# Reshaping a minibinder for a Streptomyces head-tail adaptor protein

The target is a head-tail adaptor protein from Streptomyces. Its site combines arginine-rich strands with nearby loops, including the amino terminus.

Target sequence: MLAVGTTTITVYRGTTTDAWGDEADTDTPVHTGIVASITEQSRRVTTRDDPTPRIVRYAVSRVTAGTDITDQDRIRDERTGAVYIVEAVSSMNSPVVAADLRLDLRRTT

Starting 70-residue minibinder: SNIYIYLYKEPDDGETEYYLYLKEEDSDEEIWIDIDEDEAQDVISIYREYGREALVAELAFYIDPSLSLN

Here is the predicted structure of the unmutated complex.
């Protein structure tokens, strides 16, 4: 089995109000120590109207089915320190791989 | 449809960069996955030992038709 980008992630959810009344992202994780895969990718899309292709940086994560992660959660890759926003969560069903979750990520750092 | 898979090895500022290129024939989307040397060797080993179909199955996770753009 191909193991790409194996790491451990920490999951953060929601915002809080700081001492000055400003809204801030929470810094207390909802989950820690989750084993995950994260891959950095470049994607090129050639639209029907655009002769100039656009390259987008993208990240995909794989976690065990049943992991409590939702869209708009923030995750920290503990191997690299990178922080991502979860843009989408999908169930992947394959006869070869277990029914894991696919996370579509946007890097913030 | 057919899936094109290529493994690239490129120098970058004194280091070697590896990329795994994926494109489904009917997709408008091309994908380069950043991998390290150990992962590149795993790709080669899977292909050599188990063949193309096994490699495609391992890589299917990264190719999601629901995320393909037109």
């Amino acid at each position: 089995m191909l193991a790409v980008g194996t790491t451990t992630i920490t999951v953060y959810r929601g915002t809080t109000t700081d001492a000055w009344g400003d809204e801030a992202d929470t810094d207390t994780p909802v989950h820690t120590g989750i084993v995950a895969s994260i891959t950095e990718q470049s994607r090129r899309v050639t639209t029907r109207d655009d002769p100039t292709p656009r390259i987008v940086r993208y990240a995909v994560s794989r976690v065990t089915a049943g992991t409590d992660i939702t869209d708009q959660d923030r995750i920290r890759d503990e191997r690299t320190g990178a922080v991502y926003i979860v843009e989408a969560v999908s169930s992947m069903n394959s006869p070869v791989v277990a029914a894991d979750l696919r996370l579509d990520l946007r890097r913030t750092t | 449809s057919n899936i094109y898979i290529y493994l690239y090895k490129e120098p970058d500022d004194g280091e070697t960069e590896y990329y795994l290129y994926l494109k489904e024939e009917d997709s408008d989307e091309e994908i380069w996955i950043d991998i390290d040397e150990d992962e590149a060797q795993d790709v080669i080993s899977i292909y050599r030992e188990y063949g193309r179909e096994a490699l495609v199955a391992e890589l299917a996770f990264y190719i999601d038709p629901s995320l393909s753009l037109n």

The binder's third strand pairs with the target's backbone between Glu40 and Arg44, while its two helices meet the amino terminus and neighboring strands. All structures and outcomes here are computed predictions, not measurements.

Each trial modifies the baseline, the best design so far. Residues are the binder's unless marked as the target's.

## Leucine in place of Ile63

Ile63, in a loop, grazes target Arg102. With leucine as the only difference, would predicted binding remain the same?

No, it would increase, and this becomes the baseline. Leucine makes the same glancing contact, so the contacts do not explain the gain.

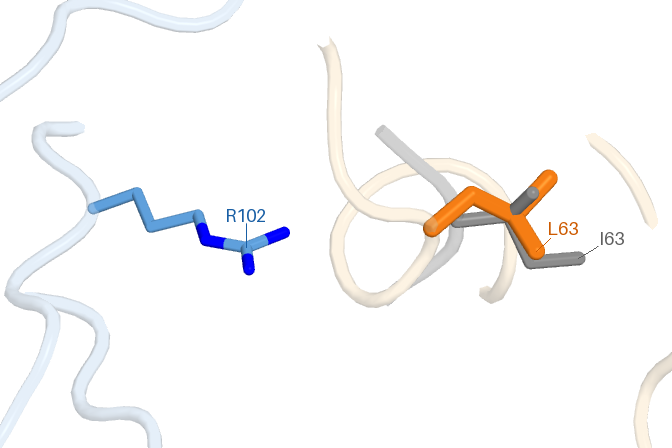
Leucine (orange) in place of Ile63 (gray), with target Arg102 (blue). These views use one predicted model apiece and draw its polar contacts as dashes; only those that persist from model to model count as bonds in the text.

## Alanine in place of Asp28, aspartate in place of Glu39

Loop residue Asp28 shares a backbone hydrogen bond with target Thr46. Glu39, in the first helix, rests against target Val4 and hydrogen-bonds to the backbone of target Gly5. Does the double variant retain less predicted affinity?

No, it holds more, and both swaps carry forward. Those contacts persist, while Tyr62 gains contact with target Val4 and Pro65 with target Arg102. The fit may be closer, but neither swap can take sole credit.

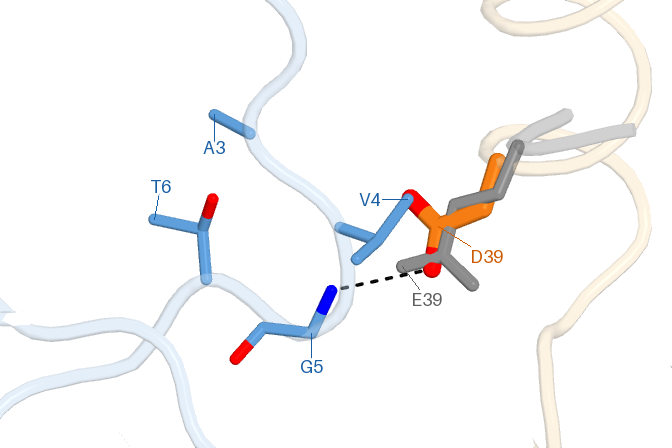
Aspartate in place of Glu39, with target Val4 and Gly5.

## Arginine in place of Phe61

Phe61, in the second helix, nestles among target Ser61, Arg62, Met92, Leu101 and Arg102. Does arginine tend to improve or spoil modelled binding?

It spoils it badly, leaving no reliable bound arrangement. A positive charge probably suits neither the hydrophobic neighbors nor the arginines.

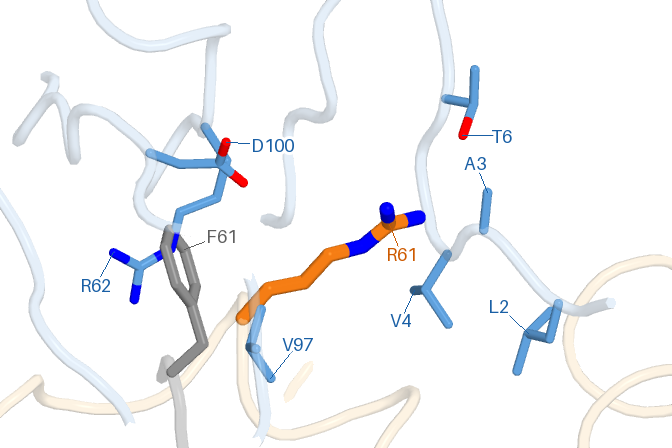
Arginine in place of Phe61, with target Leu2, Arg62 and Asp100.

## Leucine in place of Asp39, glutamate in place of Leu69

Asp39 contacts target Val4 and Gly5, while loop residue Leu69 brushes target Ser90 and Ser91. With both swaps, would predicted binding hold steady?

No, it would fall sharply, and the binder cannot be placed with confidence. Leucine's side chain cannot hydrogen-bond, which may matter, but either swap could be responsible.

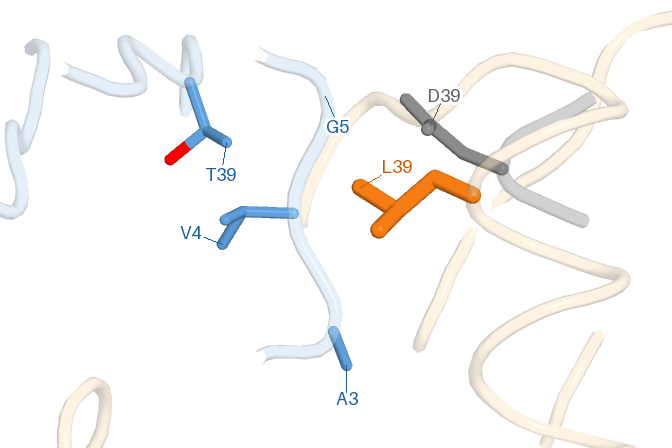
Leucine in place of Asp39, with target Val4 and Gly5.

## Isoleucine in place of Tyr62

Tyr62, in the second helix, lies against target Val4 and Val60, and its backbone hydrogen-bonds to target Arg43 and Arg102. Does the isoleucine variant retain less computed affinity?

Yes, far less. Isoleucine only skims the surface, and Val43 and Glu58 lose contacts at the target's amino terminus. It probably lacks the ring's reach.

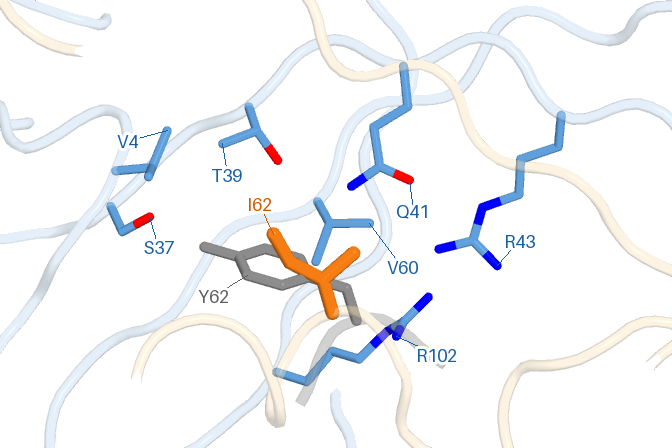
Isoleucine in place of Tyr62, with target Val4, Arg43, Val60 and Arg102.

## Tryptophan in place of Asp39

Asp39 touches target Val4 and hydrogen-bonds to target Gly5. Is tryptophan expected to help or harm binding?

It harms it greatly. Tryptophan reaches target Leu2 and Val4 and bonds to the backbone of target Ala3 instead, while Tyr62 and Pro65 lose the contacts they gained earlier. A small acid likely fits this loop better than a bulky ring.

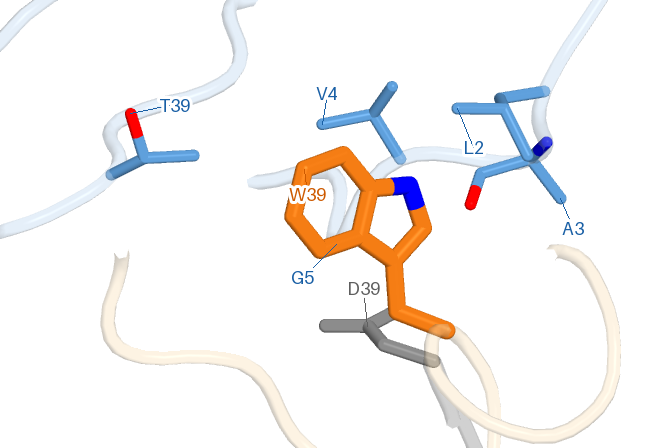
Tryptophan in place of Asp39, with target Leu2 through Gly5.

## Tryptophan in place of Glu58

Glu58, in the second helix, lies along target Met1 and Leu2, hydrogen-bonding to the latter's backbone. Would tryptophan leave predicted binding unchanged?

No, it would drop steeply, with no dependable placement of the binder. Added bulk and the loss of a hydrogen-bond acceptor are plausible causes.

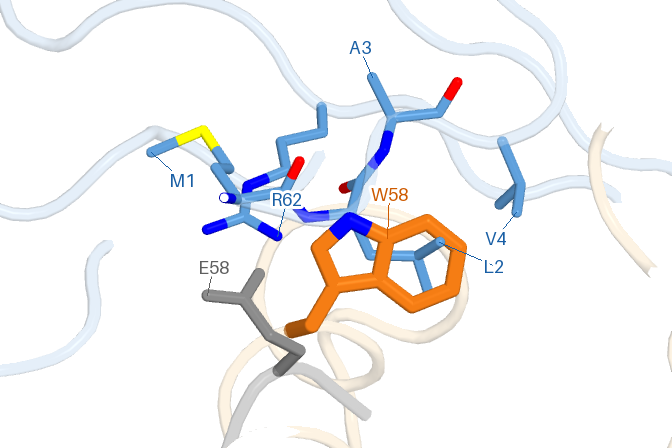
Tryptophan in place of Glu58, overlaid on the earlier design's pose, with target Met1, Leu2 and Arg62.

## Tyrosine in place of Trp32

Trp32, in the third strand, pairs with the backbone of target Ser42 and covers that residue and target Arg44. Does the tyrosine variant keep less modelled affinity?

Yes, it keeps less. The backbone bond survives, but the packing goes, and Ile31 loses target Gln41. A new salt bridge from Glu58 to target Arg62 apparently cannot make up for the smaller ring.

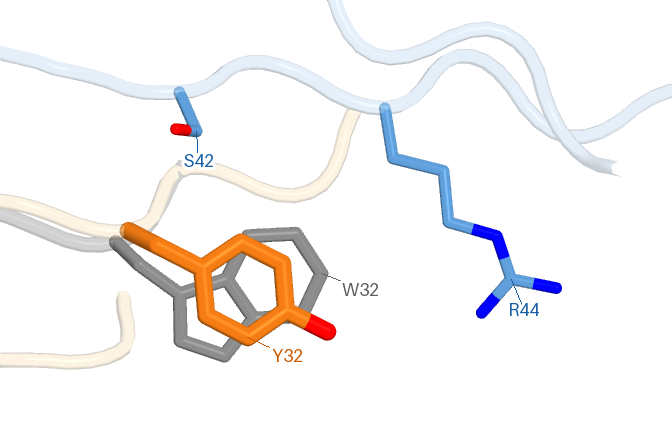
Tyrosine in place of Trp32, with target Ser42 and Arg44.

## Valine in place of Ile31, lysine in place of Asp34

On the same strand, Ile31 touches target Gln41 and Arg43, while Asp34 pairs with the backbone of target Glu40 and forms a salt bridge with target Arg57. Do these swaps improve or spoil predicted binding?

They spoil it severely, and no convincing complex emerges. Charge reversal is a likely culprit, though the shorter valine may contribute.

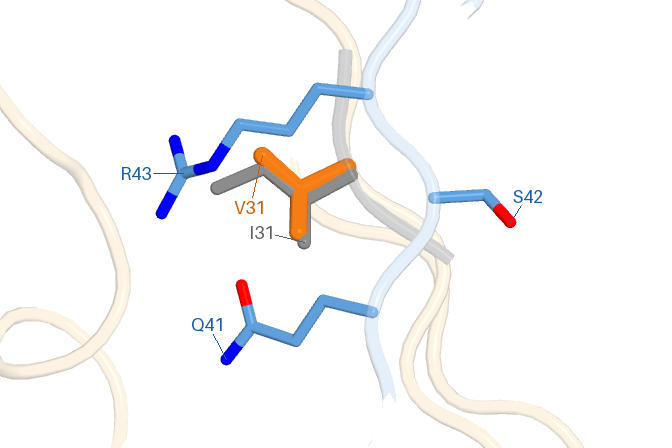
Valine in place of Ile31, with target Gln41 and Arg43.

## Tyrosine in place of Ile46

Ile46, in the first helix, leans on target Leu2. If tyrosine were the only difference, would computed binding stay the same?

No, it would increase, and this becomes the baseline. Tyrosine touches both target Met1 and Leu2. That wider coverage probably outweighs Tyr62 losing contact with target Val4.

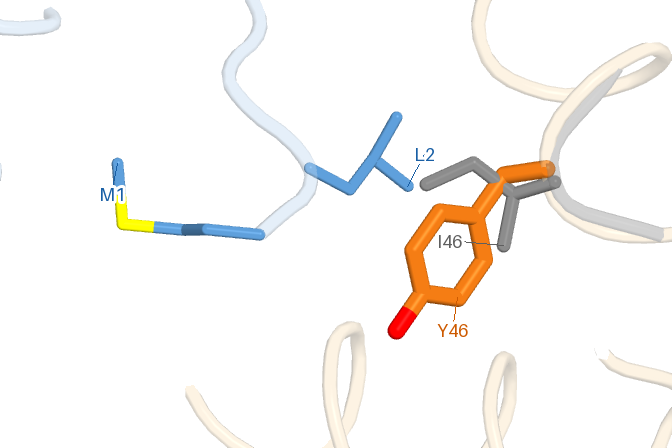
Tyrosine in place of Ile46, with target Met1 and Leu2.

## Proline in place of Asp64

Loop residue Asp64 has no lasting contact with the target. Does the proline variant retain less predicted affinity than the baseline?

Yes, it retains less. Proline meets target Arg43, but that arginine loses its packing with Glu29 and its hydrogen bond to Tyr62. A stiffer loop may unsettle these neighbors, even though Tyr62 gains contacts with target Val4 and Ser37.

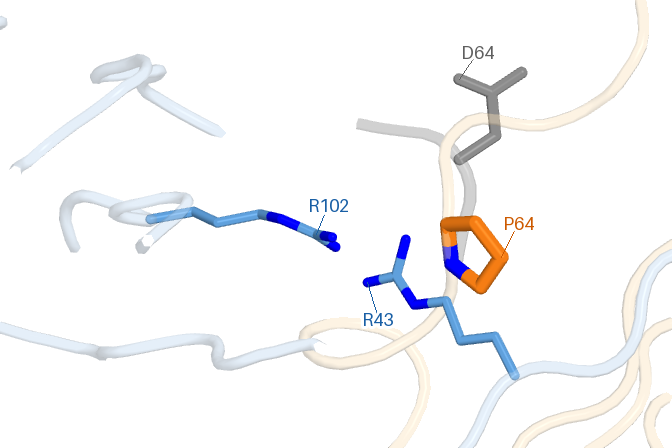
Proline in place of Asp64, with target Arg43 and Arg102.

## Aspartate in place of Glu29

Glu29, in the third strand, rests on target Arg43 and Val45, forming a salt bridge with the arginine. Does aspartate strengthen or weaken modelled binding?

It weakens it greatly. Aspartate still touches the arginine but loses the bridge and the valine, and Ala28 loses its bond to target Thr46. The charge is unchanged, so the missing methylene's reach probably matters.

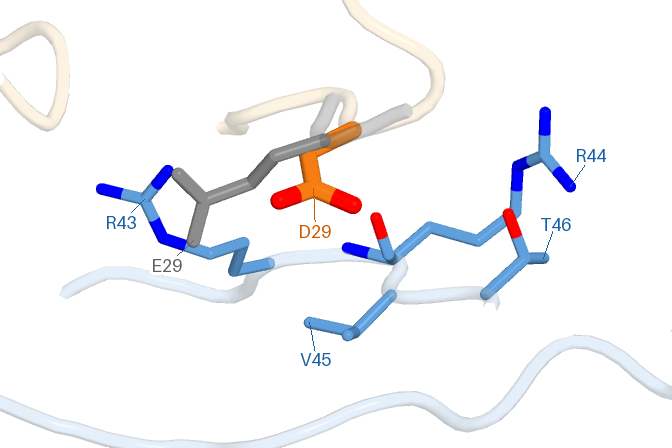
Aspartate in place of Glu29, with target Arg43, Val45 and Thr46.

## Lysine in place of Asp34, proline in place of Asp64

Asp34 engages target Glu40 and Arg57, while Asp64 has no steady target partner. Would predicted binding be the same with both swaps?

No, it would decrease sharply. Lysine keeps the backbone bond but loses the packing and salt bridge, and proline again meets target Arg43. Proline alone costs less, suggesting that a positive charge near target Arg57 adds to the damage.

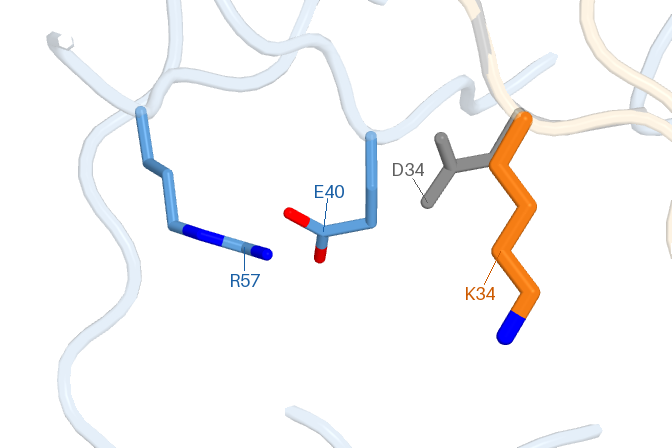
Lysine in place of Asp34, with target Glu40 and Arg57.

## Methionine in place of Glu30

Strand residue Glu30 holds target Arg44 through a backbone hydrogen bond and a salt bridge. Does the methionine variant have less expected affinity?

Yes, much less. Methionine keeps the backbone bond and lies against the arginine, but the bridge disappears, as do Tyr62's backbone bonds to the target. Nonpolar contact seems a poor substitute for charge pairing here.

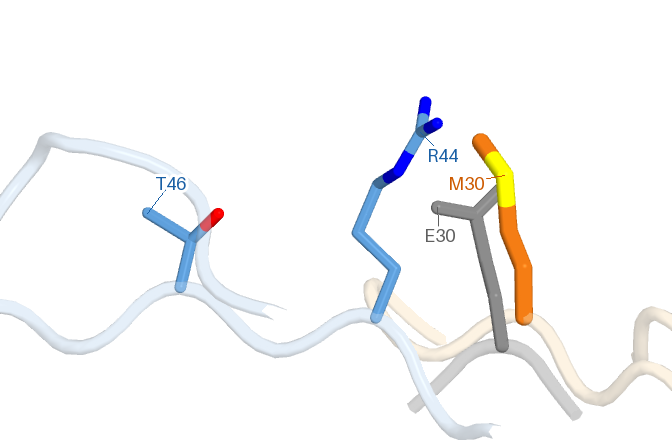
Methionine in place of Glu30, with target Arg44 and Thr46.

## Valine in place of Asp42

Asp42, in the first helix, lightly brushes target Leu2 and Ala3. Does valine tend to improve or spoil predicted binding?

It seems to do neither, so the baseline stays. Valine is equally peripheral, and Leu59 replaces Val43 against target Leu2, perhaps an even trade.

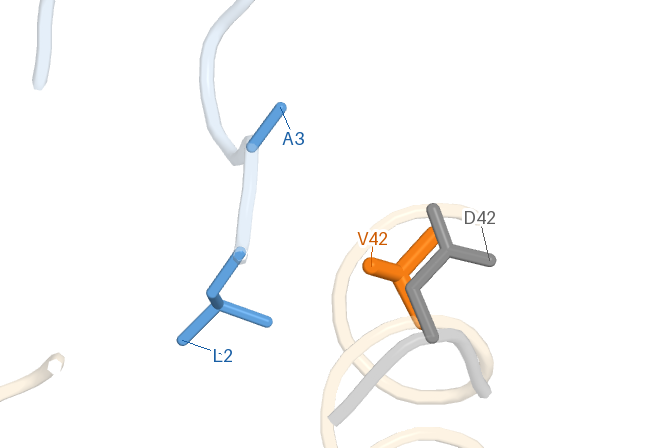
Valine in place of Asp42, with target Leu2 and Ala3.

## Leucine in place of Phe61

Phe61 now sits among target Arg62, Met92, Leu101 and Arg102. With leucine there, would modelled binding remain the same?

No, it would fall a long way. Leucine keeps both arginines but misses target Met92 and Leu101, suggesting that this pocket needs size as well as hydrophobicity.

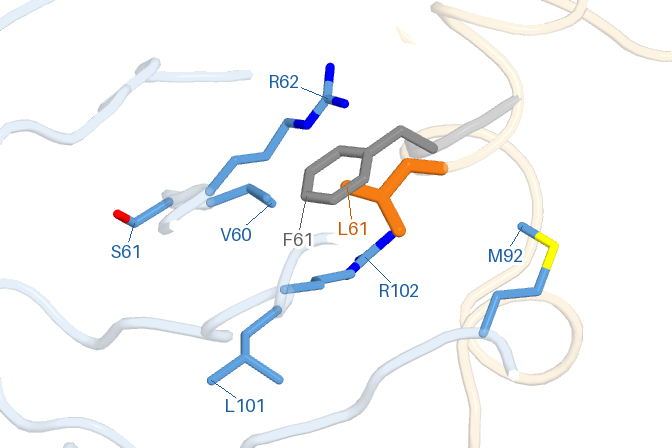
Leucine in place of Phe61, with target Arg62, Met92, Leu101 and Arg102.

## The resulting design

The best design overall carries alanine in place of Asp28, aspartate in place of Glu39, tyrosine in place of Ile46 and leucine in place of Ile63. It is predicted to bind far better than the starting design, with a confidently modelled interface.

Final sequence: SNIYIYLYKEPDDGETEYYLYLKEEDSAEEIWIDIDEDDAQDVISYYREYGREALVAELAFYLDPSLSLN

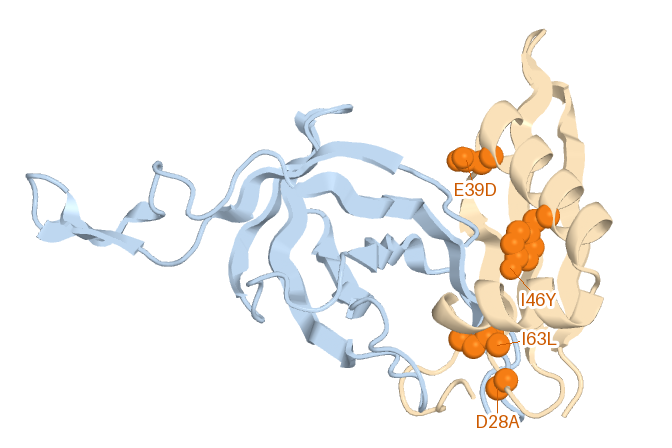
The final complex, with the target pale blue, the binder pale orange and changed side chains as orange spheres.

Along the paired strand, the predictions favor acids facing the target's arginines: Glu29 for target Arg43, Glu30 for target Arg44 and Asp34 for target Arg57. They also favor large rings at Trp32, Phe61 and Tyr62. At the target's amino terminus, they prefer Tyr46 for coverage, with Asp39 and Glu58 hydrogen-bonding to its backbone.

They argue against shortening Glu29, neutralizing Glu30, reversing the charge of Asp34, shrinking the large aromatic side chains or putting a positive charge at position 61. Tryptophan at 39 or 58 and proline at 64 are also disfavored. Even conservative swaps can be costly where a side chain must reach a particular partner.